# Designing an antibody Fv against a bacterial muconolactone isomerase domain-containing protein

The binder covers a largely hydrophobic helical patch on this bacterial muconolactone isomerase domain-containing protein, along with nearby strand residues and a short loop bearing an aspartate. Every structure and outcome here is predicted by computer, and no binding has been measured.

Target sequence: MPKTNGILTILSRKPSVNAEQIMKVMPAEIRATVKLYLEGKIQQWFMQADGGGVIFILNCKEVEEARGIIEGLPFSTESLVDEQYIPIGPLLPLGILLDDKKPE

Starting design: VH: EVKLLESGGGLVQPGGSLKLSCAASGFDFLLNWMNWVRQAPGKGLEWIGEIDPAGTTINYTPSLKDKFIISRDNAKNTLYLQMIKVRSEDTALYYCVREFWFLNLILSWGQGTLVTVSA VL: QAVVTQESALTTSPGETVTLTCRSSTGAITNSNYANWVQEKPDHLFTGLIGGRNDRVPGVPARFSGSLIGDKAALTITGAQTEDEAIYFCALRYNDLLVFGGGTKLTVL

Here is the predicted structure of the unmutated complex.
Amino acid sequence: MPKTNGILTILSRKPSVNAEQIMKVMPAEIRATVKLYLEGKIQQWFMQADGGGVIFILNCKEVEEARGIIEGLPFSTESLVDEQYIPIGPLLPLGILLDDKKPE
Amino acid sequence: EVKLLESGGGLVQPGGSLKLSCAASGFDFLLNWMNWVRQAPGKGLEWIGEIDPAGTTINYTPSLKDKFIISRDNAKNTLYLQMIKVRSEDTALYYCVREFWFLNLILSWGQGTLVTVSA
Amino acid sequence: QAVVTQESALTTSPGETVTLTCRSSTGAITNSNYANWVQEKPDHLFTGLIGGRNDRVPGVPARFSGSLIGDKAALTITGAQTEDEAIYFCALRYNDLLVFGGGTKLTVL
């Protein structure tokens, strides 16, 4: 049985969005993101290495809850990004280490 | 109006020290990697190094490591370059350059401050 | 250390399309190199043009565009103007290292 304990969220800049739009919204985006982090809603965050967006690991169990959080962010309300939500959970097959000391 | 104003250049003897400043205004200093770039007479551009918005990550061109110390004072919106035991090949125009953190986008350049190393 | 190579000089005419290229000694240029293009006009007046994922710096004319072509980064000026006569530098990011090319002198006759 899959167990969800987080939502991986990928925010990708839309192809039509230019640098001016990002720079204008960025101060508000940072303040809102830091607030979510301090409220415990963001577990981790990362920039995508190719500069195309941001990745969050959210502390929620349902995609609709994650969507509600993310759609309140300035990048989302200004329609600057596309969002992808992926439920994630613990790596349950690691239990093999408890039954076999030399897994392959 | 975005402004980057370098200062502190001048004549210095070989083996001396010099500290350059760059006063920044008209943009969110805390959203920018700040960079030092130099151009020796008749030469191209040489990247010296960068410092992240928080001032916690500082990277240098490897061959220039230990010759320069980059720092920033975010309360004063000021970038610094400390030059250590200067040599004649350090004669150049020194530029303050901002890069928007999230986009890796080089934006504004200062007018440069001239450092002349002469005996 | 990586070497960034550019044409030393190019000549174009007003209204023509011209493409400047930037090559890395380490291999194909990707988006992770965040190719930046910088314009130098007399006397030592430097301005950013293109950077990141080929983003145009705010206020730069739309005739300037950046791209990746084959293994190289490219700056294209569509409909060159006499005021575009300048030296153009490419800068490539290699993780925590930034390297400038030698610059291309563009003449517009």

Numbering is sequential along each chain. Binder residues are marked heavy or light, and unmarked residues belong to the target. The helical patch comprises A19, E20, I22, M23, M26, P27 and I30, the strands supply R13 and M47, and the loop runs from A49 to G52.

1. Heavy F100, in CDR-H3, rests against M23 and M26. Is heavy F100L bad news for binding? No, the prediction is neutral, and the starting design stays. Leucine keeps M23 but loses M26, which suggests that an aromatic ring is not essential here.

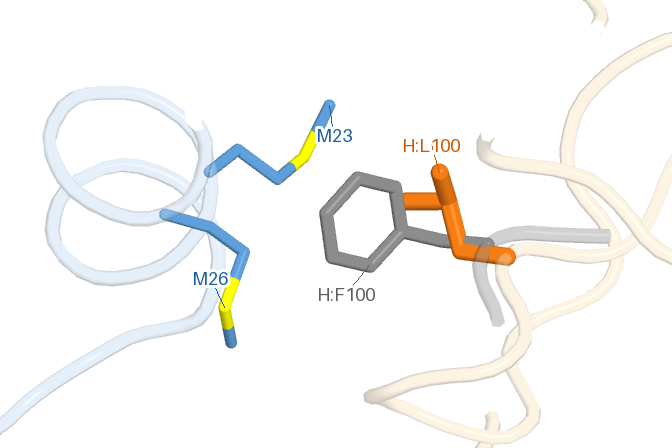
Heavy F100L beside M23 and M26, with the old side chain gray, the new one orange and target residues blue. These views use one predicted model apiece and draw its polar contacts as dashes; the discussion ignores those that don't recur across predictions.

2. Heavy F100 lies on those two methionines, heavy L105 grazes A19, and light Y34 touches D50 and hydrogen-bonds to the A49 backbone. Would you rate heavy F100D, heavy L105W and light Y34K together as positive, negative or null for affinity? Strongly negative, by prediction. No reliable pose emerges, so there are no contacts to read. A charge against the methionines and added bulk near A19 are plausible causes, but the mutations cannot be separated.

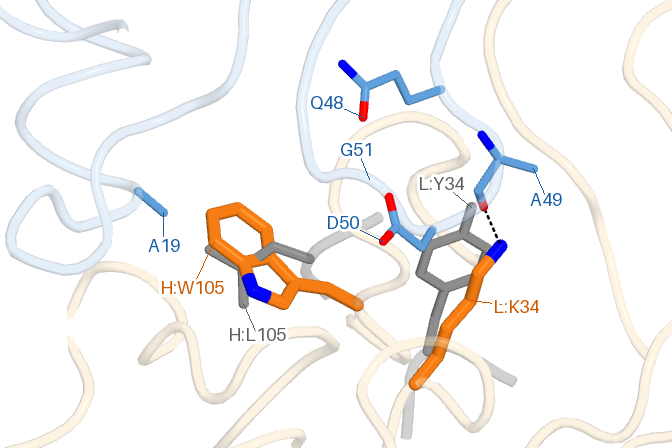
Light Y34K and heavy L105W, with A19 and the stretch from Q48 to G51.

3. Light Y34, in CDR-L1, meets the target loop at A49 and D50. Is the light Y34L mutant better, worse or tied? A predicted tie, so it is not kept. Leucine still leans on D50, and the lost hydrogen bond to A49 appears dispensable.

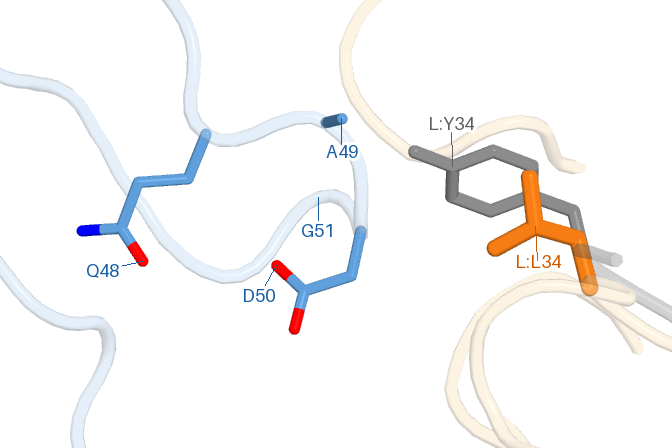
Light Y34L beside Q48, A49, D50 and G51.

4. Heavy L107 brushes M23, and light Y34 meets A49 and D50. Light R53 lies along D50 to G52, making a salt bridge and a backbone hydrogen bond with D50. May I ask whether heavy L107M, light Y34F and light R53I together are bad news? Neither good nor bad, as modelled, and none is kept. Methionine settles on M23 and phenylalanine on D50 and G51, while isoleucine makes no lasting contact. Either the salt bridge matters little or the new packing offsets its loss.

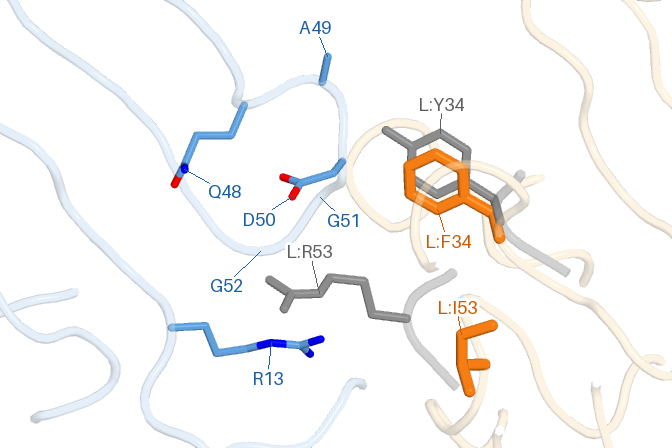
Light Y34F and light R53I, with R13 and the stretch from Q48 to G52.

5. Heavy F100 again sits on M23 and M26. Which label fits heavy F100W: beneficial, detrimental or neutral? Neutral, in the prediction, so phenylalanine stays. Tryptophan holds both methionines and adds I22, while heavy L103 loses M23. This position seems to accept hydrophobic side chains of several sizes.

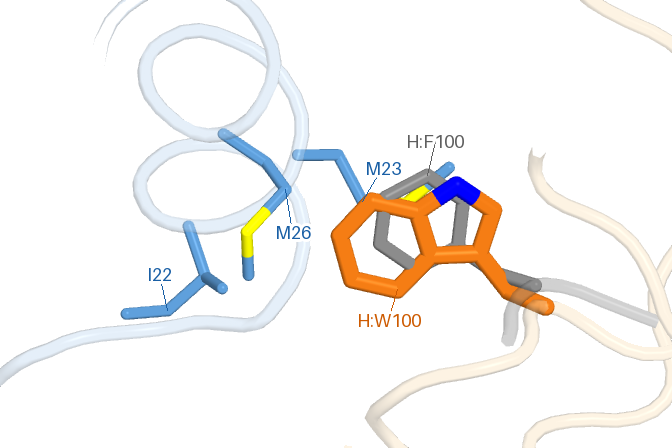
Heavy F100W beside I22, M23 and M26.

6. Heavy L105, in CDR-H3, only just reaches A19. Is heavy L105F a gain or a loss for binding, in your view? A predicted loss. The ring presses on A19 and M23, but heavy W101 loses M26, heavy F102 loses G53 and heavy L103 loses I22. Extra bulk may unsettle the neighboring residues.

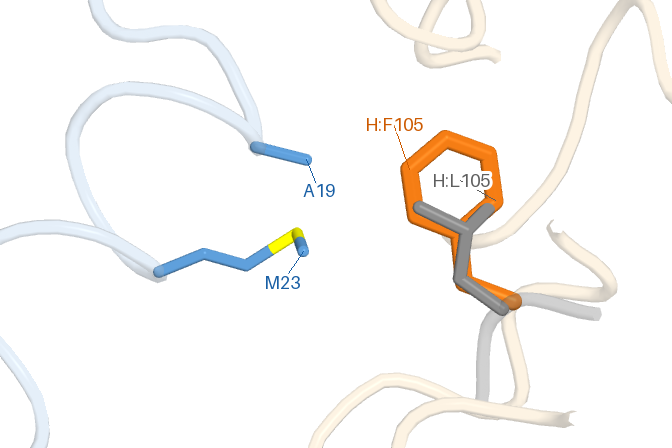
Heavy L105F beside A19 and M23.

7. Heavy L31, in CDR-H1, touches P27 and I30, light Y34 meets A49 and D50, and light R56 skims A19. Are heavy L31M, light Y34F and light R56K bad news for binding? No, predicted binding rises, and this becomes the best design so far. Methionine adds M26, phenylalanine lies on D50 and G51 without the hydrogen bond, and lysine still only skims A19. Methionine's longer, flexible reach may help, though no single mutation can take the credit.

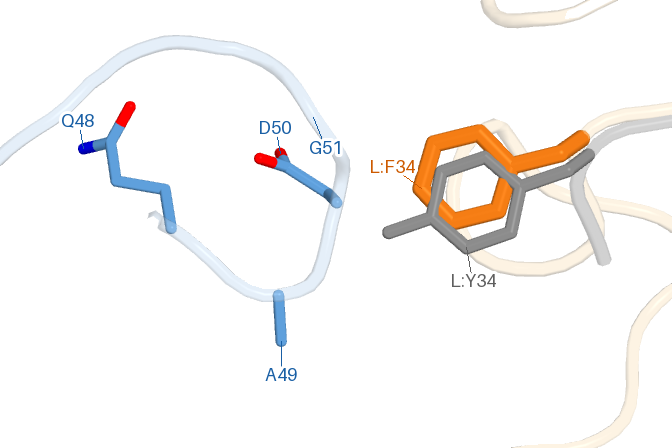
Light Y34F beside Q48, A49, D50 and G51.

8. Light F34 now covers D50 and G51, while light D96 has no stable target contact. Are light F34L and light D96G together positive, negative or null for affinity? Negative, as computed. Leucine hardly reaches D50, so weaker loop packing is a possible cause. However, leucine is tolerated there in mutant 3, and glycine could also loosen CDR-L3.

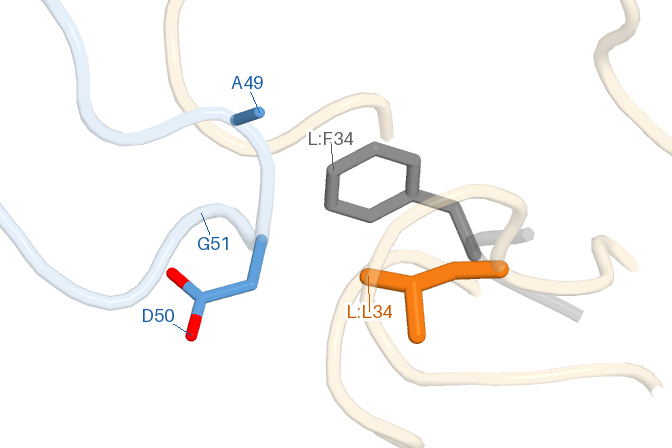
Light F34L beside A49, D50 and G51.

9. Heavy W33, in CDR-H1, makes no lasting contact with the target. Is the heavy W33S mutant better, worse or tied? Better, by prediction, and it is carried forward. Serine makes no lasting contact either, while heavy F102 regains I22 and heavy W101 loses I30. These shifts do not clearly explain the gain.

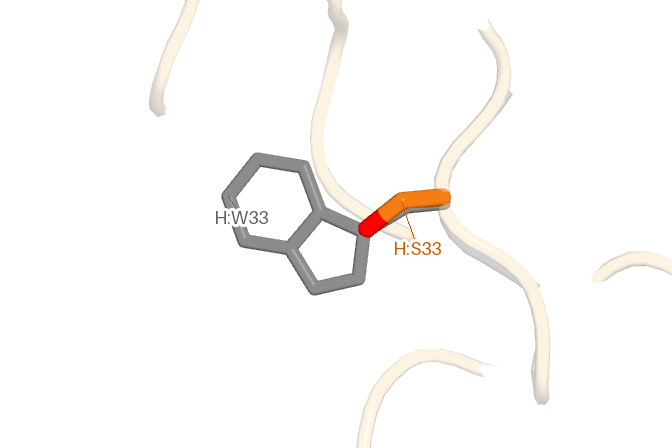
Heavy W33S, with no target residue near enough to draw.

10. Heavy W101 rests on M47, and light L98 has no regular contact with the target. Would you say heavy W101P with light L98W is bad news? No, it is good news for predicted binding, and both join the best design so far. Neither new residue holds onto the target. Heavy F102 gains I30 but loses I22 and V54, and heavy L103 loses M23. Proline may stiffen CDR-H3, or tryptophan may support it, but both ideas are conjecture.

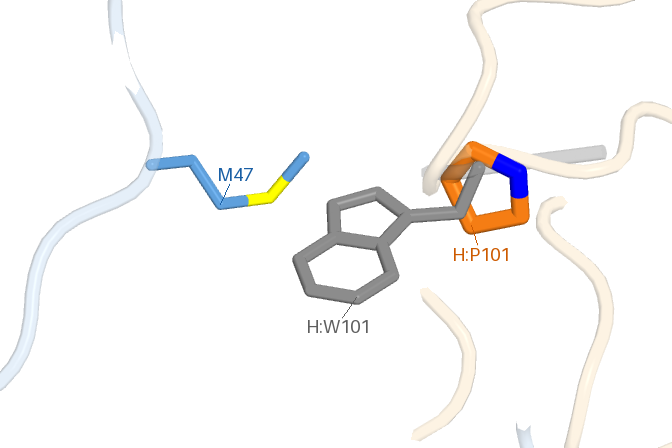
Heavy W101P beside M47.

11. Heavy L103 touches A19 and I22, while light R53 bonds to D50 and lies over G51 and G52. Is heavy L103I with light R53E beneficial, detrimental or neutral? Detrimental, as modelled. Isoleucine keeps only A19, and glutamate lets go of the loop. An acid is probably unwelcome near D50, although isoleucine's different branching may also fit the helix less well.

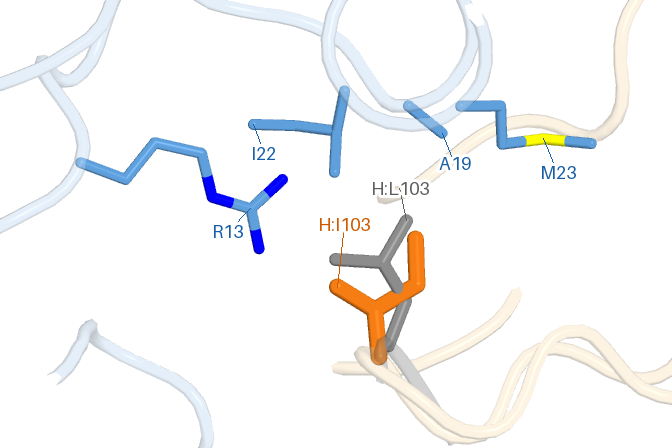
Heavy L103I with R13, A19, I22 and M23.

12. Heavy L105 lightly touches A19 and M23, and light S32 brushes A49 and D50. Do heavy L105E and light S32N make a gain or a loss? A large predicted loss. Asparagine settles against D50 and glutamate merely grazes A19. Heavy F100 loses M26, and heavy M31 and heavy F102 both lose I30. A charge beside the hydrophobic patch is the likelier culprit, though it is not tested alone.

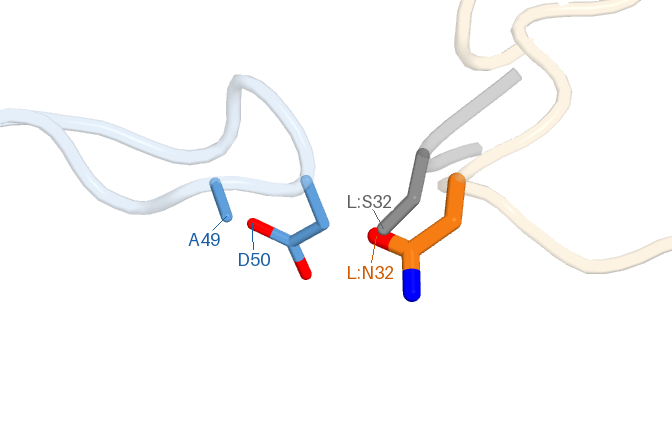
Light S32N beside A49 and D50.

13. Heavy L105 remains at the edge of A19 and M23. Is heavy L105Y bad news for binding? Yes, predicted binding suffers badly. Tyrosine packs against both residues, but light R53 loses G52 and light P58 loses M23. As with phenylalanine, the ring seems to win its contacts at its neighbors' expense.

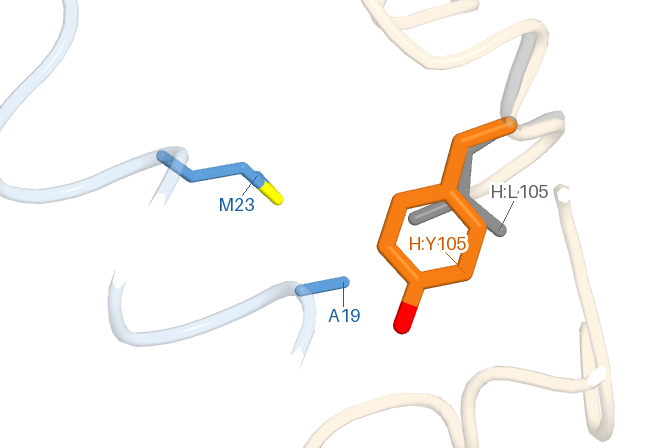
Heavy L105Y beside A19 and M23.

14. Heavy F102 nestles among M26, I30 and M47. Would you rate heavy F102R as positive, negative or null for affinity? Negative, in the prediction. Arginine keeps both methionines but loses I30. Its hydrocarbon stem can still pack, but its charged tip probably suits this oily surface poorly.

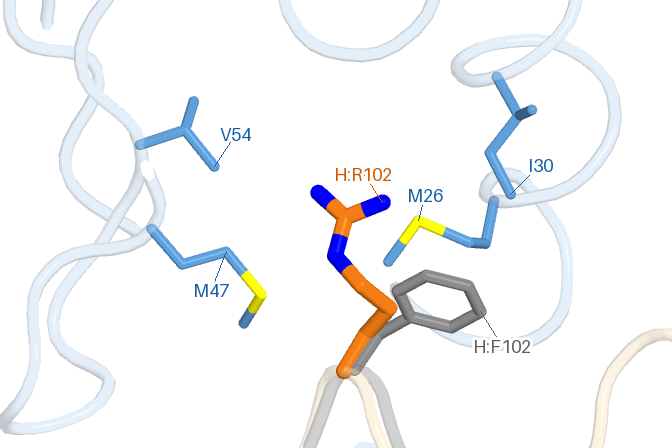
Heavy F102R with M26, I30, M47 and V54.

15. Heavy M31 spans M26, P27 and I30, light F34 covers D50 and G51, and light K56 skims A19. Is the mutant with heavy M31L, light F34L and light K56R better, worse or tied? Worse, as computed. Heavy L31 keeps only P27, light L34 leaves the loop, and light R56 still skims A19. Light R53 also loses its hydrogen bond to D50. Thinner packing on both helix and loop may be responsible.

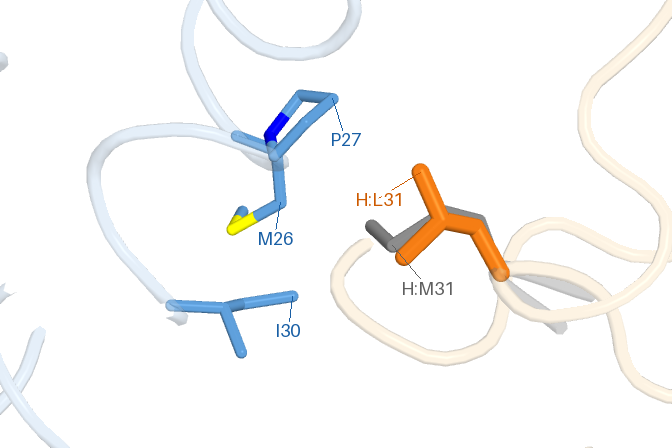
Heavy M31L beside M26, P27 and I30.

16. Light S32 brushes A49 and D50, and light P58, in CDR-L2, rests on E20 and M23. May I ask whether light S32N with light P58D is bad news? Yes, predicted binding falls. Asparagine packs against D50 and hydrogen-bonds to its backbone, but aspartate gives up proline's packing and sits close to the like-charged E20. Those costs probably outweigh the new bond.

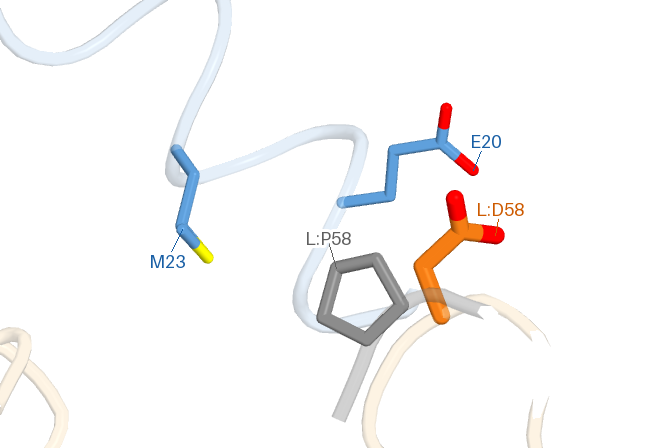
Light P58D beside E20 and M23.

The best design overall is mutant 10, which is predicted to be far better than the start. It carries heavy L31M, heavy W33S, heavy W101P, light Y34F, light R56K and light L98W, and its interface is modelled with confidence.

Final design: VH: EVKLLESGGGLVQPGGSLKLSCAASGFDFLMNSMNWVRQAPGKGLEWIGEIDPAGTTINYTPSLKDKFIISRDNAKNTLYLQMIKVRSEDTALYYCVREFPFLNLILSWGQGTLVTVSA VL: QAVVTQESALTTSPGETVTLTCRSSTGAITNSNFANWVQEKPDHLFTGLIGGRNDKVPGVPARFSGSLIGDKAALTITGAQTEDEAIYFCALRYNDLWVFGGGTKLTVL

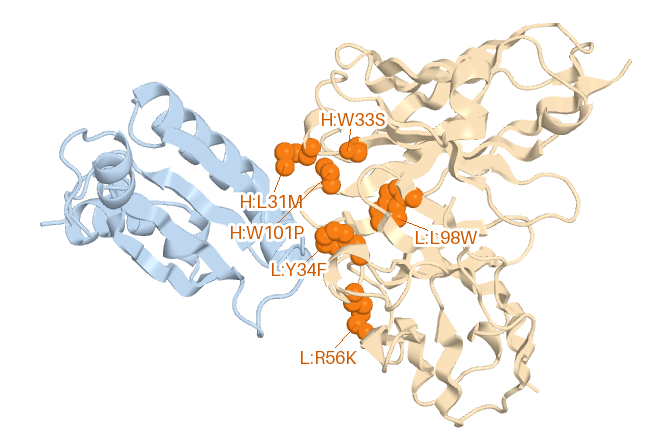
The final complex, with the target pale blue, the binder pale orange and side chains that differ from the start as orange spheres.

On the helical patch, the predictions favor hydrophobic side chains. Heavy M31 covers M26, P27 and I30, heavy F102 bridges M26, I30 and M47, heavy L103 meets A19 and I22, and heavy L107 meets M23. Phenylalanine, leucine and tryptophan serve about equally at heavy 100, whereas no tested replacement matches leucine at heavy 105. The favored design also has heavy S33 and the pair heavy P101 and light W98, which presumably act indirectly.

Around that patch, the favored light chain places light F34 on D50 and G51 and light P58 on E20 and M23. It pairs light R53 with D50 and light D55 with R13, although neither salt bridge is shown to be essential. The predictions argue against aromatic rings at heavy 105 and arginine at heavy 102. Less certainly, because these mutations come in groups, they also disfavor acids at heavy 100, heavy 105, light 53 and light 58.